# A nanobody on the strands and loops of a cupin

The surface covered by this nanobody lay on a cupin from the TACK group of archaea. It comprised a strand near the C-terminus and neighbouring strand and loop segments, where aromatic side chains sat among charged ones. All structures and changes in binding described here were predicted, not measured.

Target sequence: MNVEIIPIKAKGRWHVVFREDEKWQCGIYVPENESLEDIKFLELHNAPELFILIKGKINLVLMDESGKVHEIPMEEGKLYIVQTWHNAYRPNGKEGIALVIERPDISTEYRNVNLSR

Starting nanobody: QVQLQESGGGLVQAGGSLRLSCAASGNDDSIIIMGWYRQAPGKERELVASIIIDGTTNYADSVKGRFTISRDNAKNTVYLQMNSLKPEDTAVYYCAAADNFFYTNGVVYESDFDYWGQGTQVTVSS

This is the structural model for those sequences.
């Protein structure tokens, strides 16, 4: 029997815990931002990413095509398929850990933002 | 316009260490990617290491395991910790930066960088 058992532990902002060649990978994500105002950039990928809240609190921050910003407090038991400009924060710096599943070879575009109002 | 100021170069014995710093100023926008290039006499300039605002790093094969790039986003400052230095690391080291960036296939091109420092000399004696 061949099974790999990996404890979920934070290791910085992001680390990959498993990769199946060029097909898919999953990693542990802990946002460094602690408020909406801390977010200085957004990311856009050429493929969807799956986010799952594992522990604590994380707010997803999404920007739609019109430039409108949406905050989505993540909930346990829900899957979030992210396909637009995004980032995240841990409200007030509280613990927040997510699992992210993505393609290993995605392209990423970065955009500067100022969300302080 | 972004200005880049390198510091930390110098002369060091083989096997020694140096730490380079580069501070960016003059722009309200966050610097999305920062990096270090080097150019030895008679050679083309080459990427040494780069770091994106999200912490993603890239290293030249020749420096992996010996050099570590890091950044302080609040200060818009990038650092290059160079350990186990070899004479072939002798070069002028340039800081480079851009306030926009598109990352595809793990490749960072020299043309992705818009701002460049004046360079700092690193000399490794045998």
């Amino acid at each position: 029997m061949n099974v790999e058992i990996i404890p979920i532990k934070a290791k910085g902002r992001w680390h990959v815990v498993f990769r199946e060649d060029e097909k898919w990978q999953c990693g542990i994500y802990v946002p460094e931002n602690e408020s909406l105002e801390d977010i200085k950039f957004l990311e856009l990928h050429n493929a969807p990413e799956l986010f799952i809240l594992i522990k604590g609190k994380i707010n997803l921050v999404l920007m739609d095509e019109s430039g409108k910003v949406h905050e989505i407090p993540m909930e346990e038991g829900k899957l979030y398929i992210v396909q637009t400009w995004h980032n995240a924060y841990r409200p007030n710096g509280k613990e927040g850990i997510a699992l992210v599943i993505e393609r290993p070879d995605i392209s990423t575009e970065y955009r500067n933002v100022n969300l302080s109002r | 316009q972004v200005q880049l100021q390198e510091s930390g170069g110098g002369l060091v014995q083989a096997g020694g260490s140096l730490r380079l710093s580069c501070a960016a100023s003059g722009n309200d926008d966050s610097i999305i990617i920062m990096g270090w290039y080097r150019q030895a006499p008679g050679k083309e300039r080459e990427l040494v290491a780069s770091i994106i605002i999200d912490g993603t790093t890239n290293y030249a094969d020749s420096v992996k395991g010996r050099f570590t790039i890091s950044r302080d986003n609040a200060k818009n400052t990038v650092y290059l910790q160079m350990n186990s230095l070899k004479p072939e690391d002798t070069a002028v080291y340039y800081c480079a930066a851009a306030d926009n960036f598109f990352y595809t296939n793990g490749v960072v091109y020299e043309s992705d960088f818009d701002y460049w420092g004046q360079g700092t000399q690193v000399t490794v004696s045998s």

Numbering runs sequentially along each chain, not by an antibody scheme, and residues are the binder's unless marked as the target's. Initially, CDR1 lay against target Tyr110 and Asn112, CDR2 met target Arg13, Phe41 and Tyr110, and CDR3 followed the strand from target Ser107 to Asn112.

## CDR1 and CDR3 along the strand

Trial 1, D29F/I31F/F102R, gave a large predicted loss against the starting design. Asp29 had rested on target Asn112 and Phe102 on target Ser107, Thr108 and Glu109, while Ile31 had no steady partner. The variant could not be placed reliably, leaving the responsible substitution unknown.

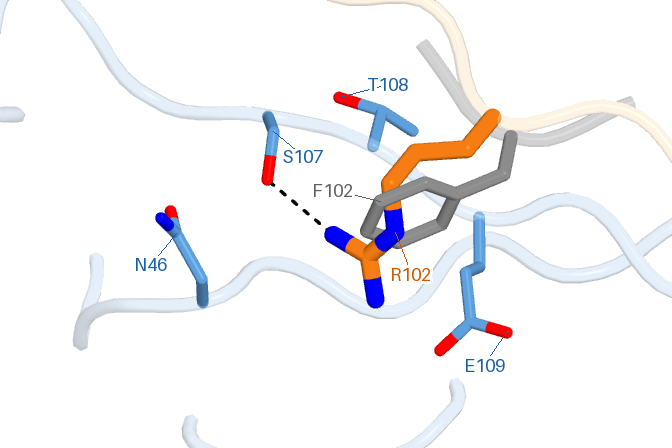
F102R beside target Ser107, Thr108 and Glu109, with the old side chain gray, the new one orange and target residues blue. Each close-up shows one of several predicted models, with close polar atoms joined by dashes; a bond that most other predictions lack is treated as absent in the text.

Trial 2, S30H, left predicted binding essentially unchanged. Histidine preserved the backbone hydrogen bond to target Asn112 and added packing against target Lys40 and Asn112, but Asp54 lost its backbone hydrogen bond to target Arg13. These effects may have cancelled, and serine stayed.

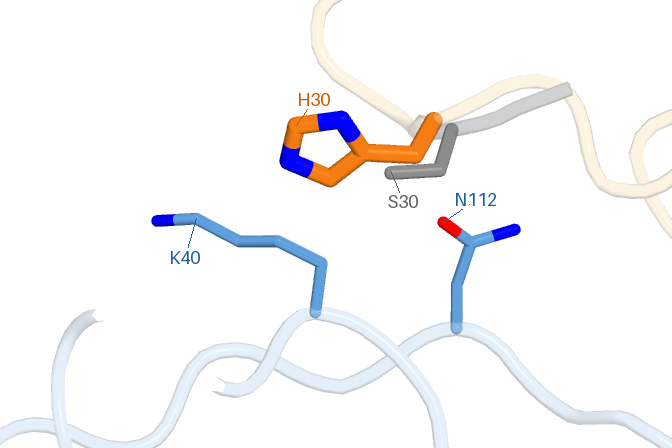
S30H with target Lys40 and Asn112.

Trial 3, F102I, was expected to be a stronger binder and became the running best. The smaller side chain touched only target Glu109. Elsewhere, Ile53 gained packing with target Tyr110 and Thr104 with target Ser107, although Ile32, Asp99 and Phe101 each lost a contact. Removing the ring perhaps let the loops settle more comfortably.

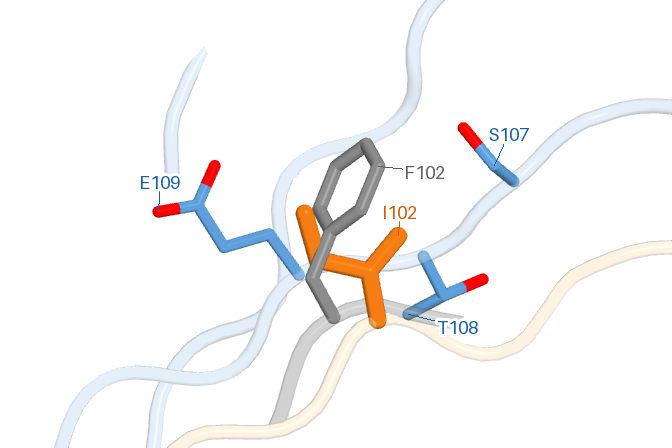
F102I with target Ser107, Thr108 and Glu109.

Trial 4, S30R/N105P/Y109R, brought a predicted gain and was carried forward. Pro105 lay against target Asp105, which asparagine had only grazed, and Asp54 gained a salt bridge to target Arg13. Arg30 merely brushed target Asn112, and position 109 still had no lasting contact. Proline may have steadied CDR3, but its share was not isolated.

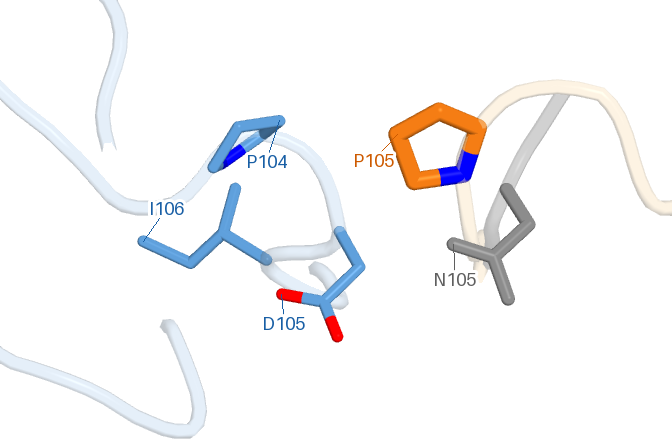
N105P with target Pro104, Asp105 and Ile106.

Trial 5, I32V/P105N, produced a large predicted loss. Valine still met target Tyr110, whereas the restored asparagine only skimmed target Pro104 and Asp105. That fitted a useful role for proline, although shortening Ile32 could also have mattered.

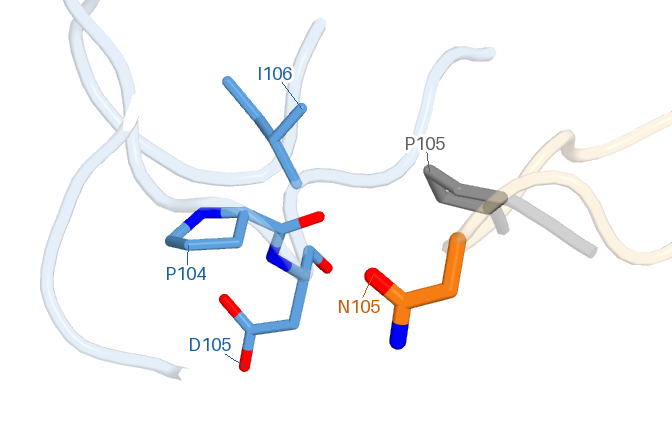
P105N with target Pro104, Asp105 and Ile106.

## CDR2 at the aromatic patch, CDR3 at the strand edge

Trial 6, D54Y, was expected to be a much weaker binder. Aspartate had contacted target Phe41 and Tyr110, hydrogen-bonded to that tyrosine, and held target Arg13 through a salt bridge and a backbone hydrogen bond. No dependable complex emerged with tyrosine, suggesting that a bulky neutral ring could not replace the short carboxylate.

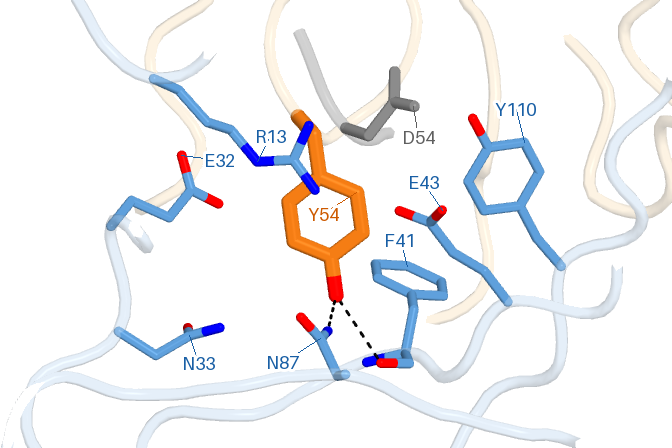
D54Y with target Arg13, Phe41, Glu43 and Tyr110.

In trial 7, Y103R/T104Y led to a predicted loss. Arg103 retained the backbone pairing with target Thr108 and added packing and hydrogen bonding there, while Tyr104 met target Ser107 more fully than threonine had. However, Asp54 lost both links to target Arg13, which may have outweighed these local additions.

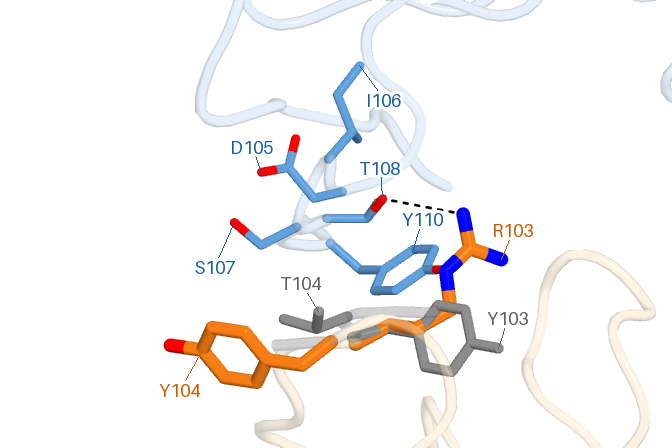
Y103R/T104Y with target Ser107, Thr108 and Tyr110.

Trial 8, D54S/I102V, was expected to be a weaker binder. Valine reached target Glu109 as isoleucine had, but serine kept only the contact with target Phe41. Losing aspartate's interactions with target Arg13 and Tyr110 was the likelier cause.

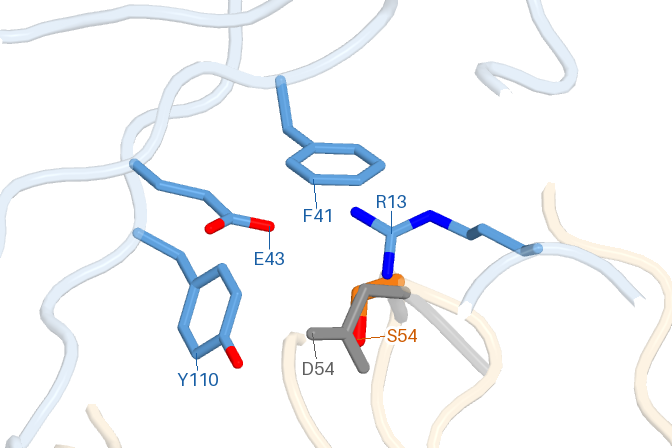
D54S with target Arg13, Phe41, Glu43 and Tyr110.

## The margins of the interface

Trial 9, I31F/N100S, yielded a predicted gain and became the running best. Neither position touched the target consistently, before or after. Nearby, Asp29 regained packing with target Asn112 and Arg30 came against target Lys40, suggesting an indirect effect on loop shape. I31F had also appeared in trial 1, so that loss did not rule it out in other combinations.

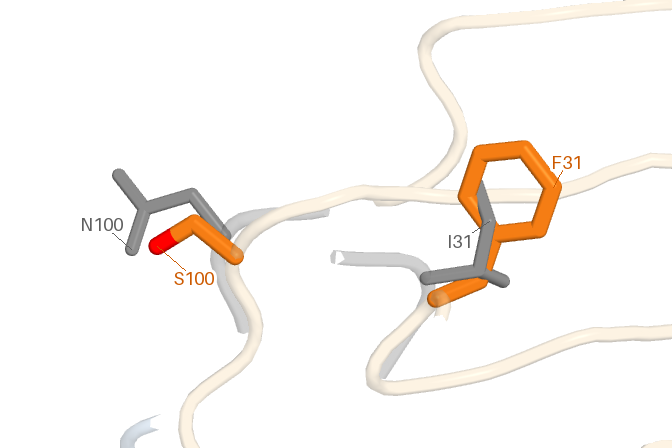
I31F/N100S, with no target residue near enough to be drawn.

## Contact residues across the three loops

Trial 10, I53E/D54E, caused a large predicted loss. Glu53 kept isoleucine's contact with target Phe41 but not with target Tyr110. Glu54 preserved the salt bridge to target Arg13 but lost the backbone hydrogen bond. A charge against the aromatic patch, an overlong acid at 54, or both could have been responsible.

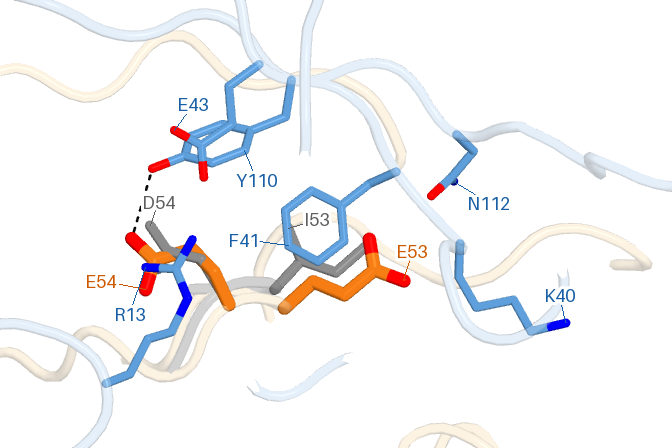
I53E/D54E with target Arg13, Phe41 and Tyr110.

With D29N/T104S/P105V, trial 11 was expected to be a weaker binder. Asn29 lay on target Asn112 as aspartate had. The already faint contacts at positions 104 and 105 dwindled to target Ser107 and Pro104, respectively. These small differences did not clearly explain the result.

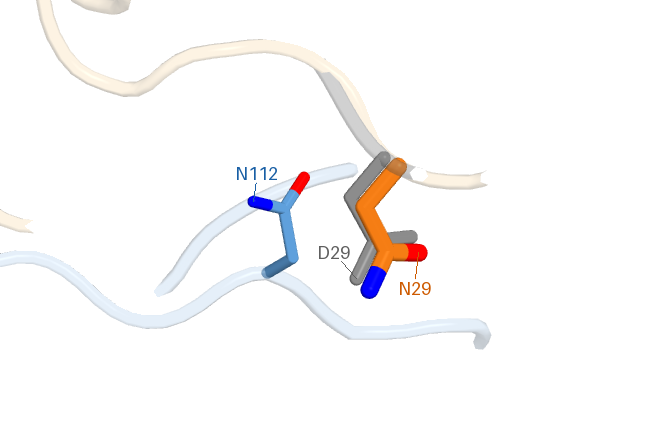
D29N with target Asn112.

Trial 12, D54E/Y103T, gave a large predicted loss. Thr103 maintained the backbone pairing with target Thr108 and added contacts, including one with target Tyr110. Glu54 no longer sat near the like charge of target Glu43, but lost both links to target Arg13. Together with trial 10, this suggested that side-chain length mattered at 54, though D54E was never tested alone.

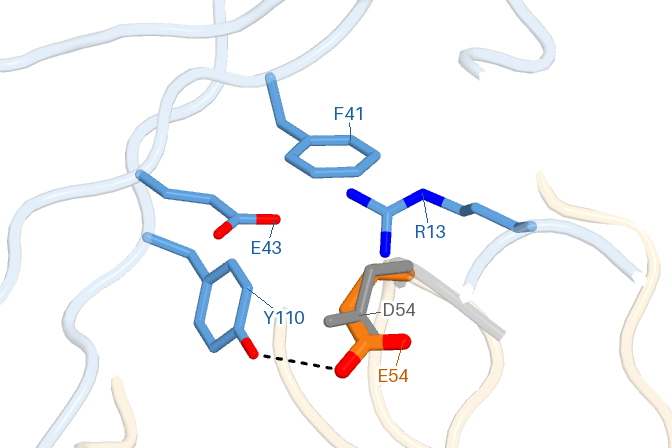
D54E with target Arg13, Phe41, Glu43 and Tyr110.

Trial 13, R30N/I32L/P105F, was expected to be a far weaker binder. In the running best, Arg30 leaned on target Lys40 and hydrogen-bonded to target Asn112 through both backbone and side chain; asparagine kept only the backbone bond. Leu32 still touched target Tyr110, and Phe105 gained packing with target Asp105. Losing arginine's reach, isoleucine's shape or proline's rigidity could each have contributed.

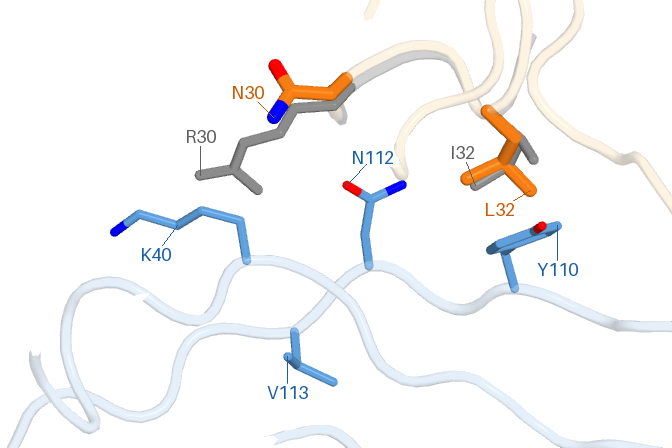
R30N/I32L with target Lys40, Tyr110 and Asn112.

In trial 14, Y103V alone produced a large predicted loss. The backbone pairing with target Thr108 survived and valine reached target Tyr110, but Ile102 came away from target Glu109. Tyrosine may therefore have helped position CDR3, even though its own steady contact ran through the backbone.

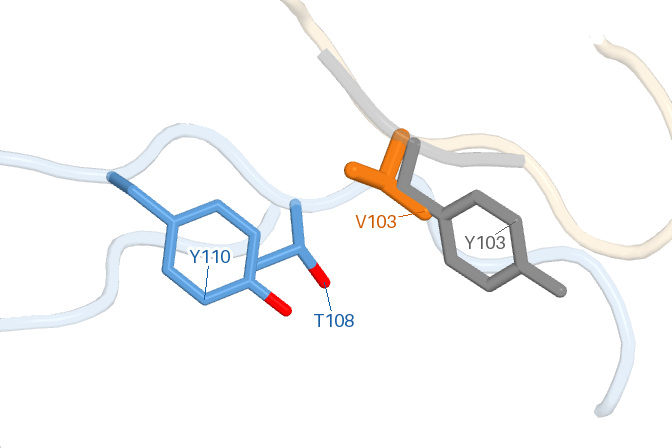
Y103V with target Thr108 and Tyr110.

Trial 15, R30K/I32F/I53Y, was expected to be a much weaker binder. Arg30 had engaged target Lys40 and Asn112, both isoleucines had lain on target Tyr110, and Ile53 also on target Phe41. The new rings may have crowded this patch, but the variant's placement was too uncertain to tell.

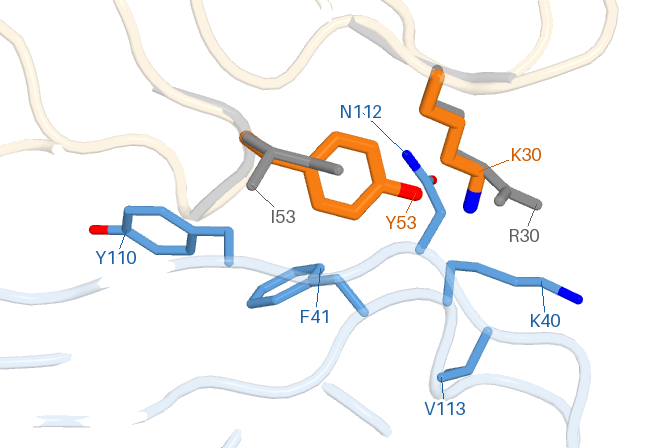
R30K/I53Y laid onto the earlier design's pose, with target Lys40, Phe41, Tyr110 and Asn112.

## The whole interface

The overall best design came from trial 9 and carried S30R/I31F/N100S/F102I/N105P/Y109R. It was expected to be a much stronger binder than the starting nanobody, and its interface was modelled with confidence.

Final nanobody: QVQLQESGGGLVQAGGSLRLSCAASGNDDRFIIMGWYRQAPGKERELVASIIIDGTTNYADSVKGRFTISRDNAKNTVYLQMNSLKPEDTAVYYCAAADSFIYTPGVVRESDFDYWGQGTQVTVSS

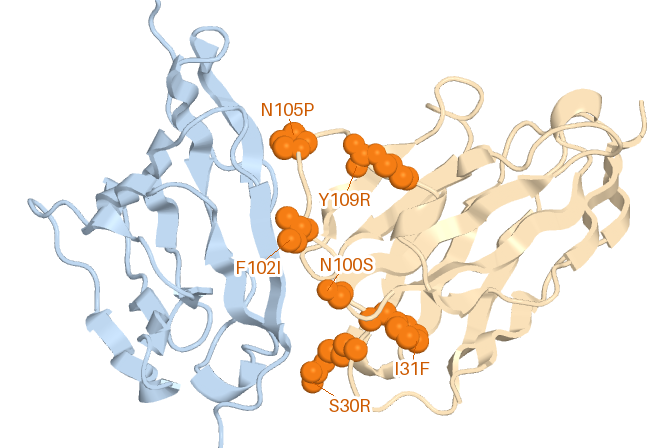
The final complex, with the target pale blue, the binder pale orange and side chains that differ from the start as orange spheres.

The predictions favored compact hydrophobic side chains around target Phe41 and Tyr110, supplied by Ile32, Ile52 and Ile53, with a short acid, Asp54, linking target Arg13 and Tyr110. Along the strand, they preferred isoleucine to phenylalanine at 102, against target Glu109, and tyrosine at 103, whose backbone paired with target Thr108. A long polar Arg30 reaching target Lys40 and Asn112, a rigid Pro105 and the Phe31/Ser100 pair were also favored, though only in combinations.

The changes to avoid, on these predictions, were replacing Asp54 or Tyr103 and, less certainly, putting rings at 32 and 53 or an acid at 53. Added local contacts brought no predicted gain whenever Asp54 lost its backbone hydrogen bond to target Arg13.